Engineer: What surface does this 90-residue minibinder cover on its target, the dUTPase from Bacillales?

The target sequence is MNWNELYLMQYELDSFIEKEHGLTEKNLLQDKLLALFVEAGELANETRCFKFWSLKGPSEKSVILEEYVDGIHFLLSIGLETDLRFDQKTVFKTDDSLTSLFLQFNRHISEFAKSHTQERYDQMWHVYLLIGEKLDFSAEDTIRAYKEKNEVNVERQKNKY

The starting binder is MTPDELRARAQAGYDNARDELTALLADPEAFRDPAKRIAVLQTLQDLYRFLNQQVGEVGPGELGEELKAIIRAARVLFKQLGARIVELKQ

A model of the two together, with the target as the first chain:
């Protein structure tokens, strides 16, 4: 899997958004980190992994994948904002629960917010990819879904929505 | 690695990335080949990861700030490539 192509695709989208909204010279990192926190919560809601009080199962896999891809967009965008690049091609398996992984992910976002190092950036990605593994999302399916949604987002910005 | 060896290696890595990008941008036939664009992107990604790892290892100080300046220069190279790819797709 070649992450370099995804960073270029994300650059195109981010550049378009910043230009269309007069944000070209603004530092957006704090907003992107908050957005990533929110996306993690939205993804957790669709999995319903923490809802011990409910008998309902998780949402449809396609709905969950869409939320998962939203987090990918922010992880890539944060890397562009901070000149960091994720290049790990192997996802390790874990026995950790999905709830535990979401808690770990939130912790790593907080640690990255304190200090924007390559190591902390990689840790956010690592846990996020483990969440994808738990949800049975292949790298190939994730990249395909990312590319499709990125194209829709670019078209939406061109239509000024 | 000594500080001077690190400075030389960081500068050499940047010079190589700049030279690869310059050659790619100067050759419209090569630029249209996605594999050649991906190769330059890989060179830039390797440079970013190396420099950021070294910044983490050396910590605050003059050498760290010099490495960060090279990272900012590499960002300019990345933006040049990205802008040209945006033009190609239009």
């Amino acid at each position: 899997m070649n992450w370099n192509e995804l960073y270029l695709m994300q650059y195109e989208l981010d550049s378009f958004i910043e230009k269309e909204h007069g944000l070209t010279e603004k530092n957006l990192l704090q907003d992107k980190l908050l957005a990533l926190f929110v996306e993690a919560g939205e993804l957790a809601n669709e999995t319903r992994c923490f809802k011990f009080w409910s008998l309902k199962g998780p949402s449809e896999k396609s709905v969950i994948l869409e939320e998962y891809v939203d987090g990918i967009h922010f992880l890539l965008s944060i890397g562009l904002e901070t000149d960091l690049r994720f290049d790990q091609k192997t996802v390790f398996k874990t026995d950790d629960s999905l709830t535990s992984l979401f808690l770990q992910f939130n912790r790593h976002i907080s640690e990255f917010a304190k200090s924007h190092t390559q190591e902390r950036y990689d840790q956010m990605w690592h846990v996020y990819l483990l969440i994808g593994e738990k949800l049975d999302f292949s790298a190939e399916d994730t990249i395909r879904a990312y590319k499709e949604k990125n194209e829709v987002n670019v078209e939406r910005q061109k239509n000024k929505y | 690695m000594t500080p001077d060896e690190l400075r030389a290696r960081a500068q050499a890595g940047y010079d190589n990335a700049r030279d690869e990008l310059t050659a790619l941008l100067a050759d419209p036939e090569a630029f249209r080949d996605p594999a050649k664009r991906i190769a330059v992107l890989q060179t830039l990604q390797d440079l970013y990861r190396f420099l950021n790892q070294q910044v983490g290892e050396v910590g605050p100080g003059e050498l760290g700030e010099e490495l960060k300046a090279i990272i900012r220069a590499a960002r300019v190279l990345f933006k040049q490539l990205g802008a040209r790819i945006v033009e190609l797709k239009q």

Analyst: It covers a helical patch around target Asn4, Leu8, Tyr11 and Glu12, a charged loop from Asp83 to Asp87, and nearby Gln118 and Asp122. Binder helices 3 and 4 make the contacts. All structures and binding outcomes here are computed, not measured.

Engineer: In the first round, binder Gly82, on helix 4, grazes target Leu8 and Tyr11. After Gly82Leu, is binding more or less avid?

Analyst: Less avid, the prediction says. Leucine packs against both residues, so the contacts don't explain the loss. The start remains the working design.

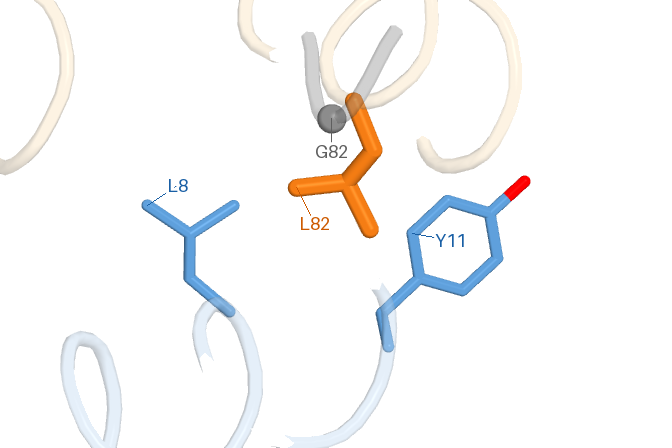
Gly82Leu, with the old side chain in gray, the new one in orange, and target Leu8 and Tyr11 in blue. Each close-up shows one of several predicted models, with close polar atoms joined by dashes; some don't hold up in repeat predictions, and the text doesn't count them.

Engineer: Binder Gln45, on helix 3, hydrogen-bonds to target Asn4 and the Phe86 backbone, and lies against Arg85 and Asp87. Does Gln45Asn leave binding better or worse?

Analyst: Better, as modelled, and the swap enters the working design. Asparagine keeps target Asn4 and gains a hydrogen bond to Arg85, giving up Phe86 and Asp87. The shorter amide may fit the spacing more comfortably.

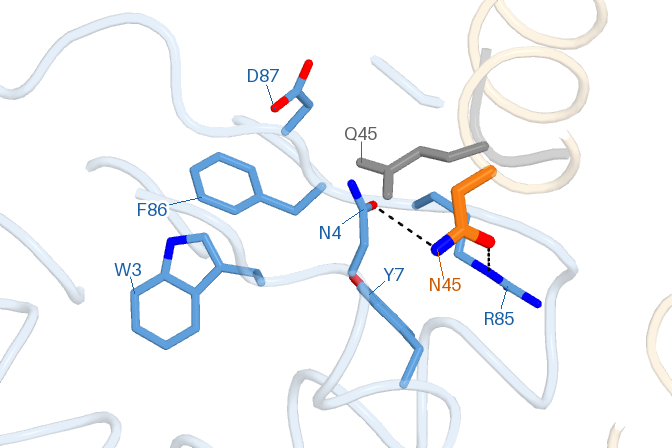
Gln45Asn with target Asn4, Arg85, Phe86 and Asp87.

Engineer: Binder Phe78, on helix 4, rests against target Leu8, Tyr11 and Leu80. Say we make Phe78Ile: gain, loss or no real change?

Analyst: A large predicted loss. Of those partners isoleucine keeps only Tyr11, adding a hydrogen bond from its own backbone, and the binder shifts. Binder Arg49 also loses its bond to the target's Arg85 backbone, so the cost may lie in the wider rearrangement.

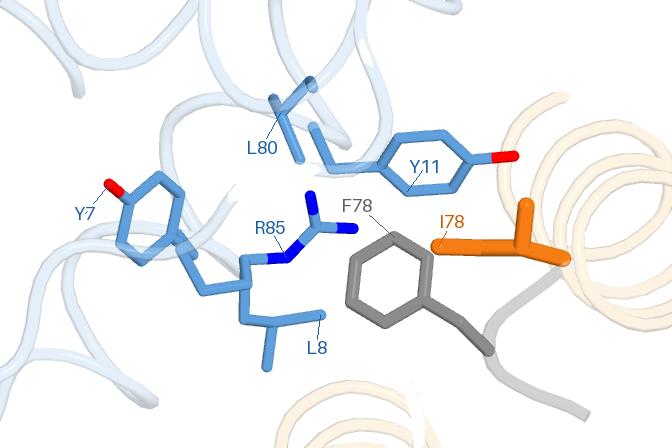
Phe78Ile with target Leu8, Tyr11 and Leu80.

Engineer: Binder Gln53, on helix 3, just brushes target Gln118. Does Gln53Glu reduce the hold?

Analyst: No, the computed hold is about the same. Glutamate is equally peripheral, probably too much so for its charge to matter. Gln53 stays.

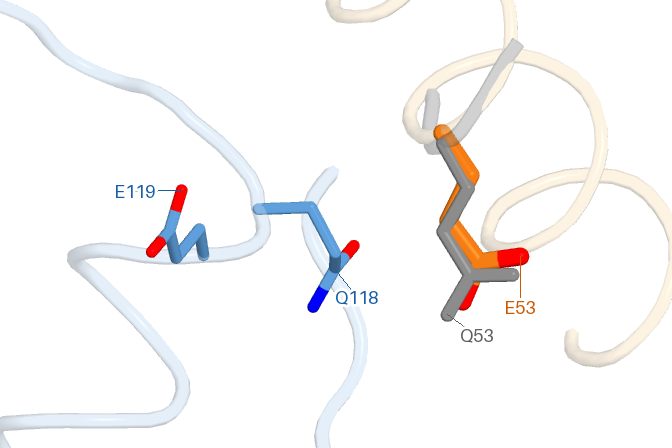
Gln53Glu near target Gln118 and Glu119.

Engineer: Binder Arg75, on helix 4, forms a salt bridge with target Asp83. With Arg75Pro, would the complex be more or less stable?

Analyst: Far less stable, by prediction. Proline still touches that aspartate but cannot pair with its charge, and binder Ile71 loses contact with it. Lacking a backbone amide hydrogen, proline may also distort the helix.

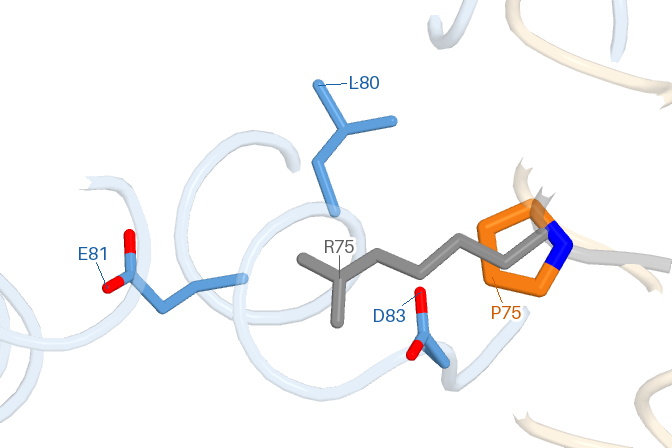
Arg75Pro with target Leu80, Glu81 and Asp83.

Engineer: Binder Lys89, at the end of helix 4, makes a salt bridge with target Glu12, and its backbone hydrogen-bonds to target Lys158. Does Lys89Leu make a weaker binder?

Analyst: Yes, it is expected to be weaker. Both interactions go, and leucine scarcely reaches Glu12. That acidic spot seems to favor a positive partner.

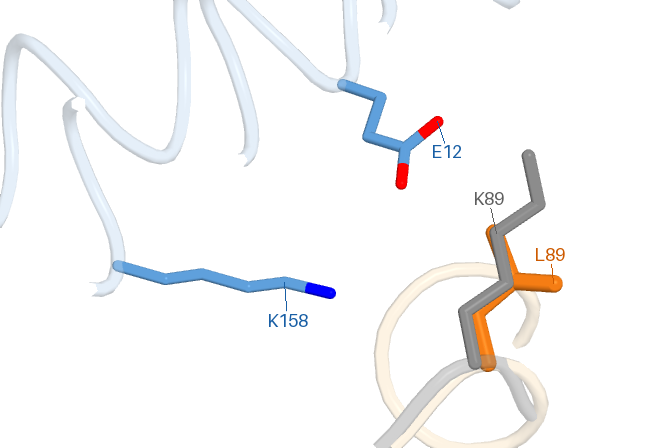
Lys89Leu with target Glu12 and Lys158.

Engineer: Binder Arg49, on helix 3, pairs with target Asp122, hydrogen-bonds to the Arg85 backbone, and contacts Asp87 and Gln118. Is binding more or less avid after Arg49Lys?

Analyst: Less avid, it seems from the model. Lysine forms a salt bridge with target Asp87 instead and loses the other contacts. Charge alone appears insufficient: arginine's longer, forked side chain can link partners that a single amine cannot.

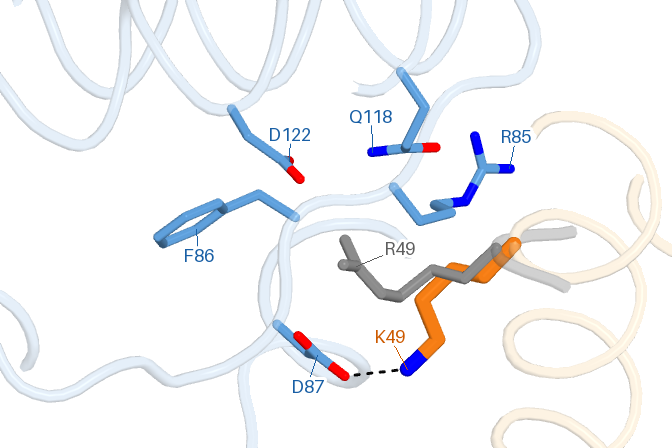
Arg49Lys with target Arg85, Asp87, Gln118 and Asp122.

Engineer: Binder Asn52, on helix 3, hydrogen-bonds to the backbone of target Asp83 and touches Leu84. Is Asn52Lys better or worse than the working design?

Analyst: Much worse in predicted binding. Lysine lies against target Asp83 and Leu84, but its hydrogen bond goes to the Thr82 backbone. A short amide probably matches this loop's edge better than a long, charged chain.

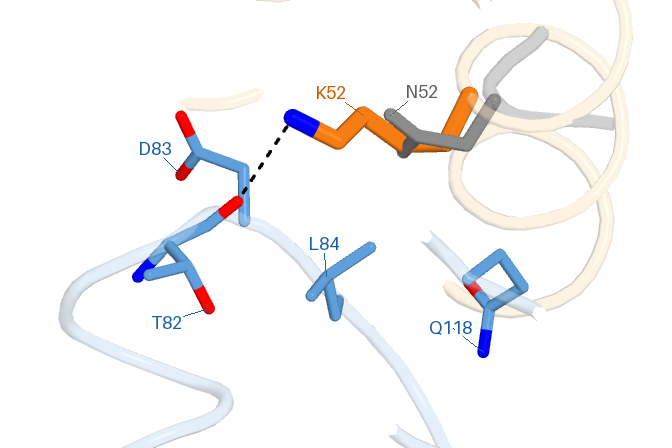
Asn52Lys with target Thr82, Asp83 and Leu84.

Engineer: Binder Ile71, on helix 4, leans on target Asp83. Would Ile71Thr bring a gain, a loss or no real change?

Analyst: A computed loss. The smaller threonine hardly meets the aspartate, suggesting that bulk here helps seat the binder against the loop.

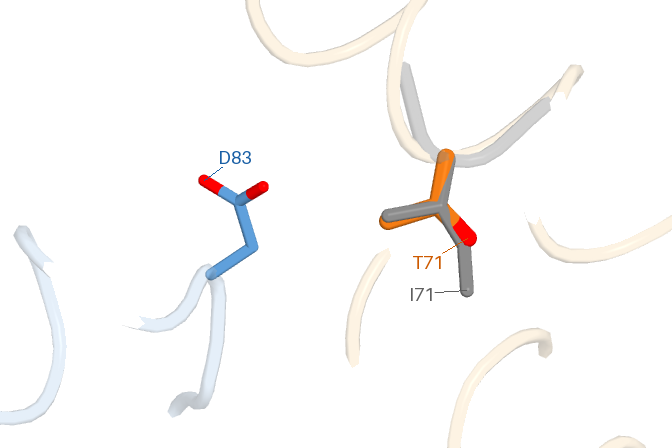
Ile71Thr beside target Asp83.

Engineer: Back to binder Arg49, which links target Asp122 to the loop. Does Arg49Glu reduce the hold?

Analyst: Yes, the predicted hold drops sharply. No reliable bound arrangement emerges, so the new contacts are unknown. Repulsion from target Asp87 and Asp122 is a plausible cause.

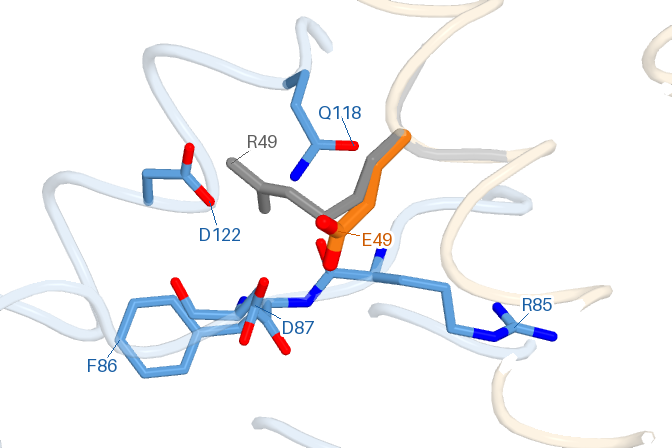
Arg49Glu laid onto the earlier design's pose, with target Arg85, Asp87 and Asp122.

Engineer: Binder Tyr48, on helix 3, lies across target Asp83 and Arg85. If Tyr48Phe goes in, is the complex more or less stable?

Analyst: More stable, as computed, so it joins Gln45Asn in the working design. The ring keeps both contacts. Elsewhere, binder Arg75 gains a hydrogen bond to the target's Glu81 backbone, and binder Val86 meets target Glu12. Shedding the hydroxyl may let the helices settle better.

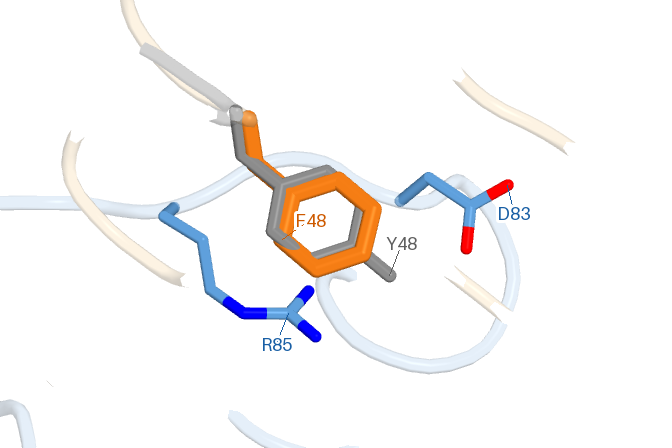
Tyr48Phe with target Asp83 and Arg85.

Engineer: On helix 4, binder Ala83 skims target Tyr11, while binder Val86 touches target Glu12. Does Ala83Asp/Val86Ile weaken binding?

Analyst: It is predicted to strengthen it, in fact, and both swaps carry forward. The binder's new Asp83 hydrogen-bonds to target Tyr11, and its Ile86 contacts both Tyr11 and Glu12. Tyrosine offers a polar hydroxyl and a nonpolar ring, so either swap could help, and this round cannot separate them.

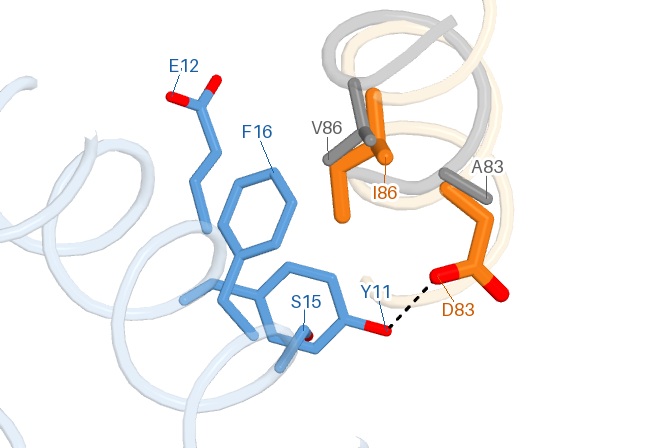
Ala83Asp/Val86Ile with target Tyr11, Glu12, Ser15 and Phe16.

Engineer: Binder Phe78 now sits against target Tyr11 and Leu80. After Phe78Thr, is binding more or less avid?

Analyst: Apparently neither; modelled binding looks unchanged, and Phe78 stays. Threonine loses both contacts and only grazes target Arg85, while binder Ile38 picks up target Asn4. The ring therefore seems dispensable in this design. The contacts don't establish why isoleucine fares so much worse, though the surrounding binder differs between the two rounds.

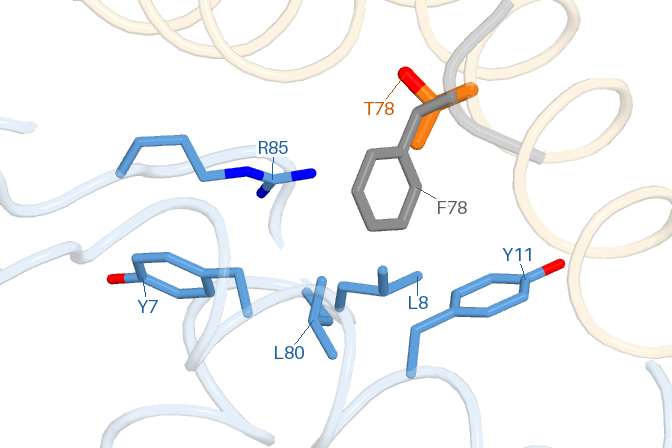
Phe78Thr with target Tyr11, Leu80 and Arg85.

Engineer: Binder Lys79, on helix 4, also touches target Tyr11. Tell me whether Lys79Val binds better or worse.

Analyst: Neither; the predictions are about equal. Valine keeps the contact, which suggests that it needs no charge. The swap is not kept.

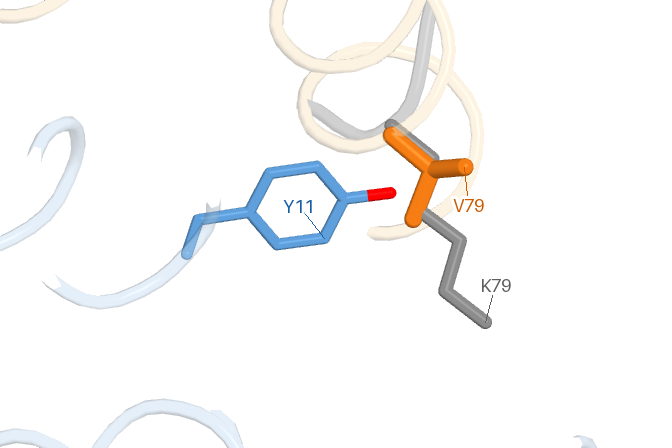
Lys79Val beside target Tyr11.

Engineer: Say we put Lys79Arg at that same contact with target Tyr11. Gain, loss or no real change?

Analyst: No real change is predicted. Arginine also rests on the tyrosine, so quite different side chains seem to serve. The working design retains lysine.

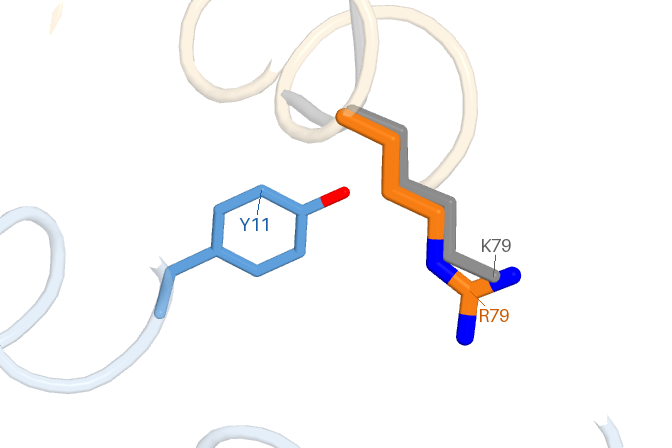
Lys79Arg beside target Tyr11.

Engineer: Binder Arg49 still engages target Asp122 and the Arg85 backbone, and binder Asp83 hydrogen-bonds to target Tyr11. Does Arg49Leu/Asp83Gln reduce the hold?

Analyst: Yes, the modelled hold is reduced, and neither swap is kept. Leucine still touches target Asp87 and Gln118 but makes no salt bridge or hydrogen bond, and glutamine has only a glancing contact with Tyr11. Lost polar interactions are the likely cause, though each swap's share is unknown.

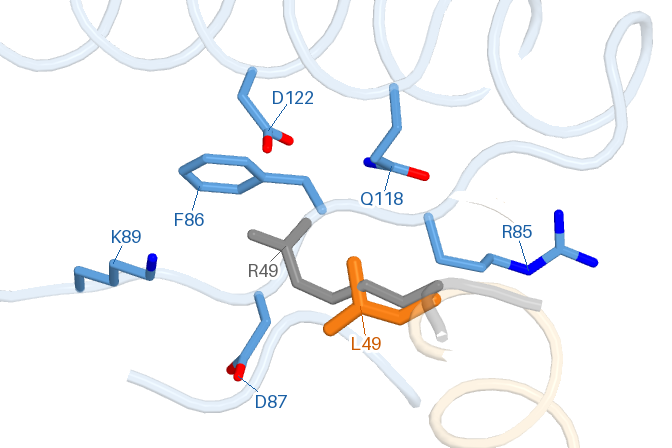
Arg49Leu with target Arg85, Asp87, Gln118 and Asp122.

Engineer: Which design comes out best overall?

Analyst: The one carrying Gln45Asn/Tyr48Phe/Ala83Asp/Val86Ile. It is predicted to bind far better than the start, and its interface is modelled with confidence.

Its sequence is MTPDELRARAQAGYDNARDELTALLADPEAFRDPAKRIAVLQTLNDLFRFLNQQVGEVGPGELGEELKAIIRAARVLFKQLGDRIIELKQ

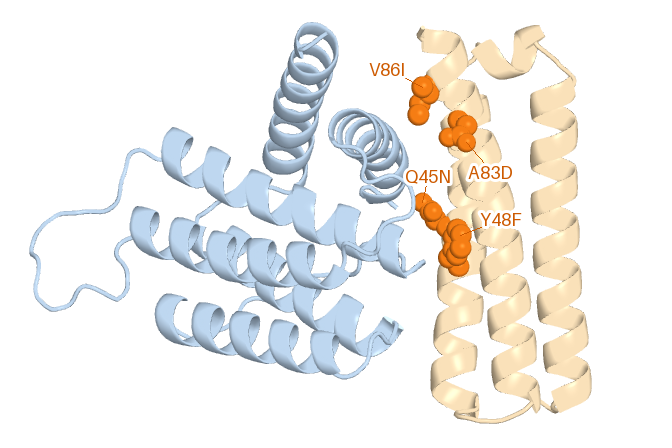
The final complex, with the target in pale blue, the binder in pale orange, and the Gln45Asn/Tyr48Phe/Ala83Asp/Val86Ile side chains as orange spheres.

Engineer: So what does this target want from a binder?

Analyst: Along the target's loop, the predictions favor polar groups with a particular reach. On binder helix 3, that means short amides at 45 and 52 and an arginine at 49 that spans from the loop backbone to target Asp122, with phenylalanine at 48 lying across the loop. On helix 4, they favor a bulky isoleucine at 71 and arginine at 75, both against target Asp83.

At the helical patch, they favor binder Asp83 and Ile86 together around target Tyr11, and a positive side chain at 89 facing target Glu12. Binder positions 53 and 79 tolerate the swaps tried, while 78 gives mixed results and calls for caution.

The predictions argue most strongly against an acid at binder position 49, lysine at 52, proline at 75 and isoleucine at 78. They also disfavor lysine at 49, threonine at 71 and leucine at 82 or 89, so neither keeping a charge nor adding nonpolar contact guarantees that predicted binding holds up.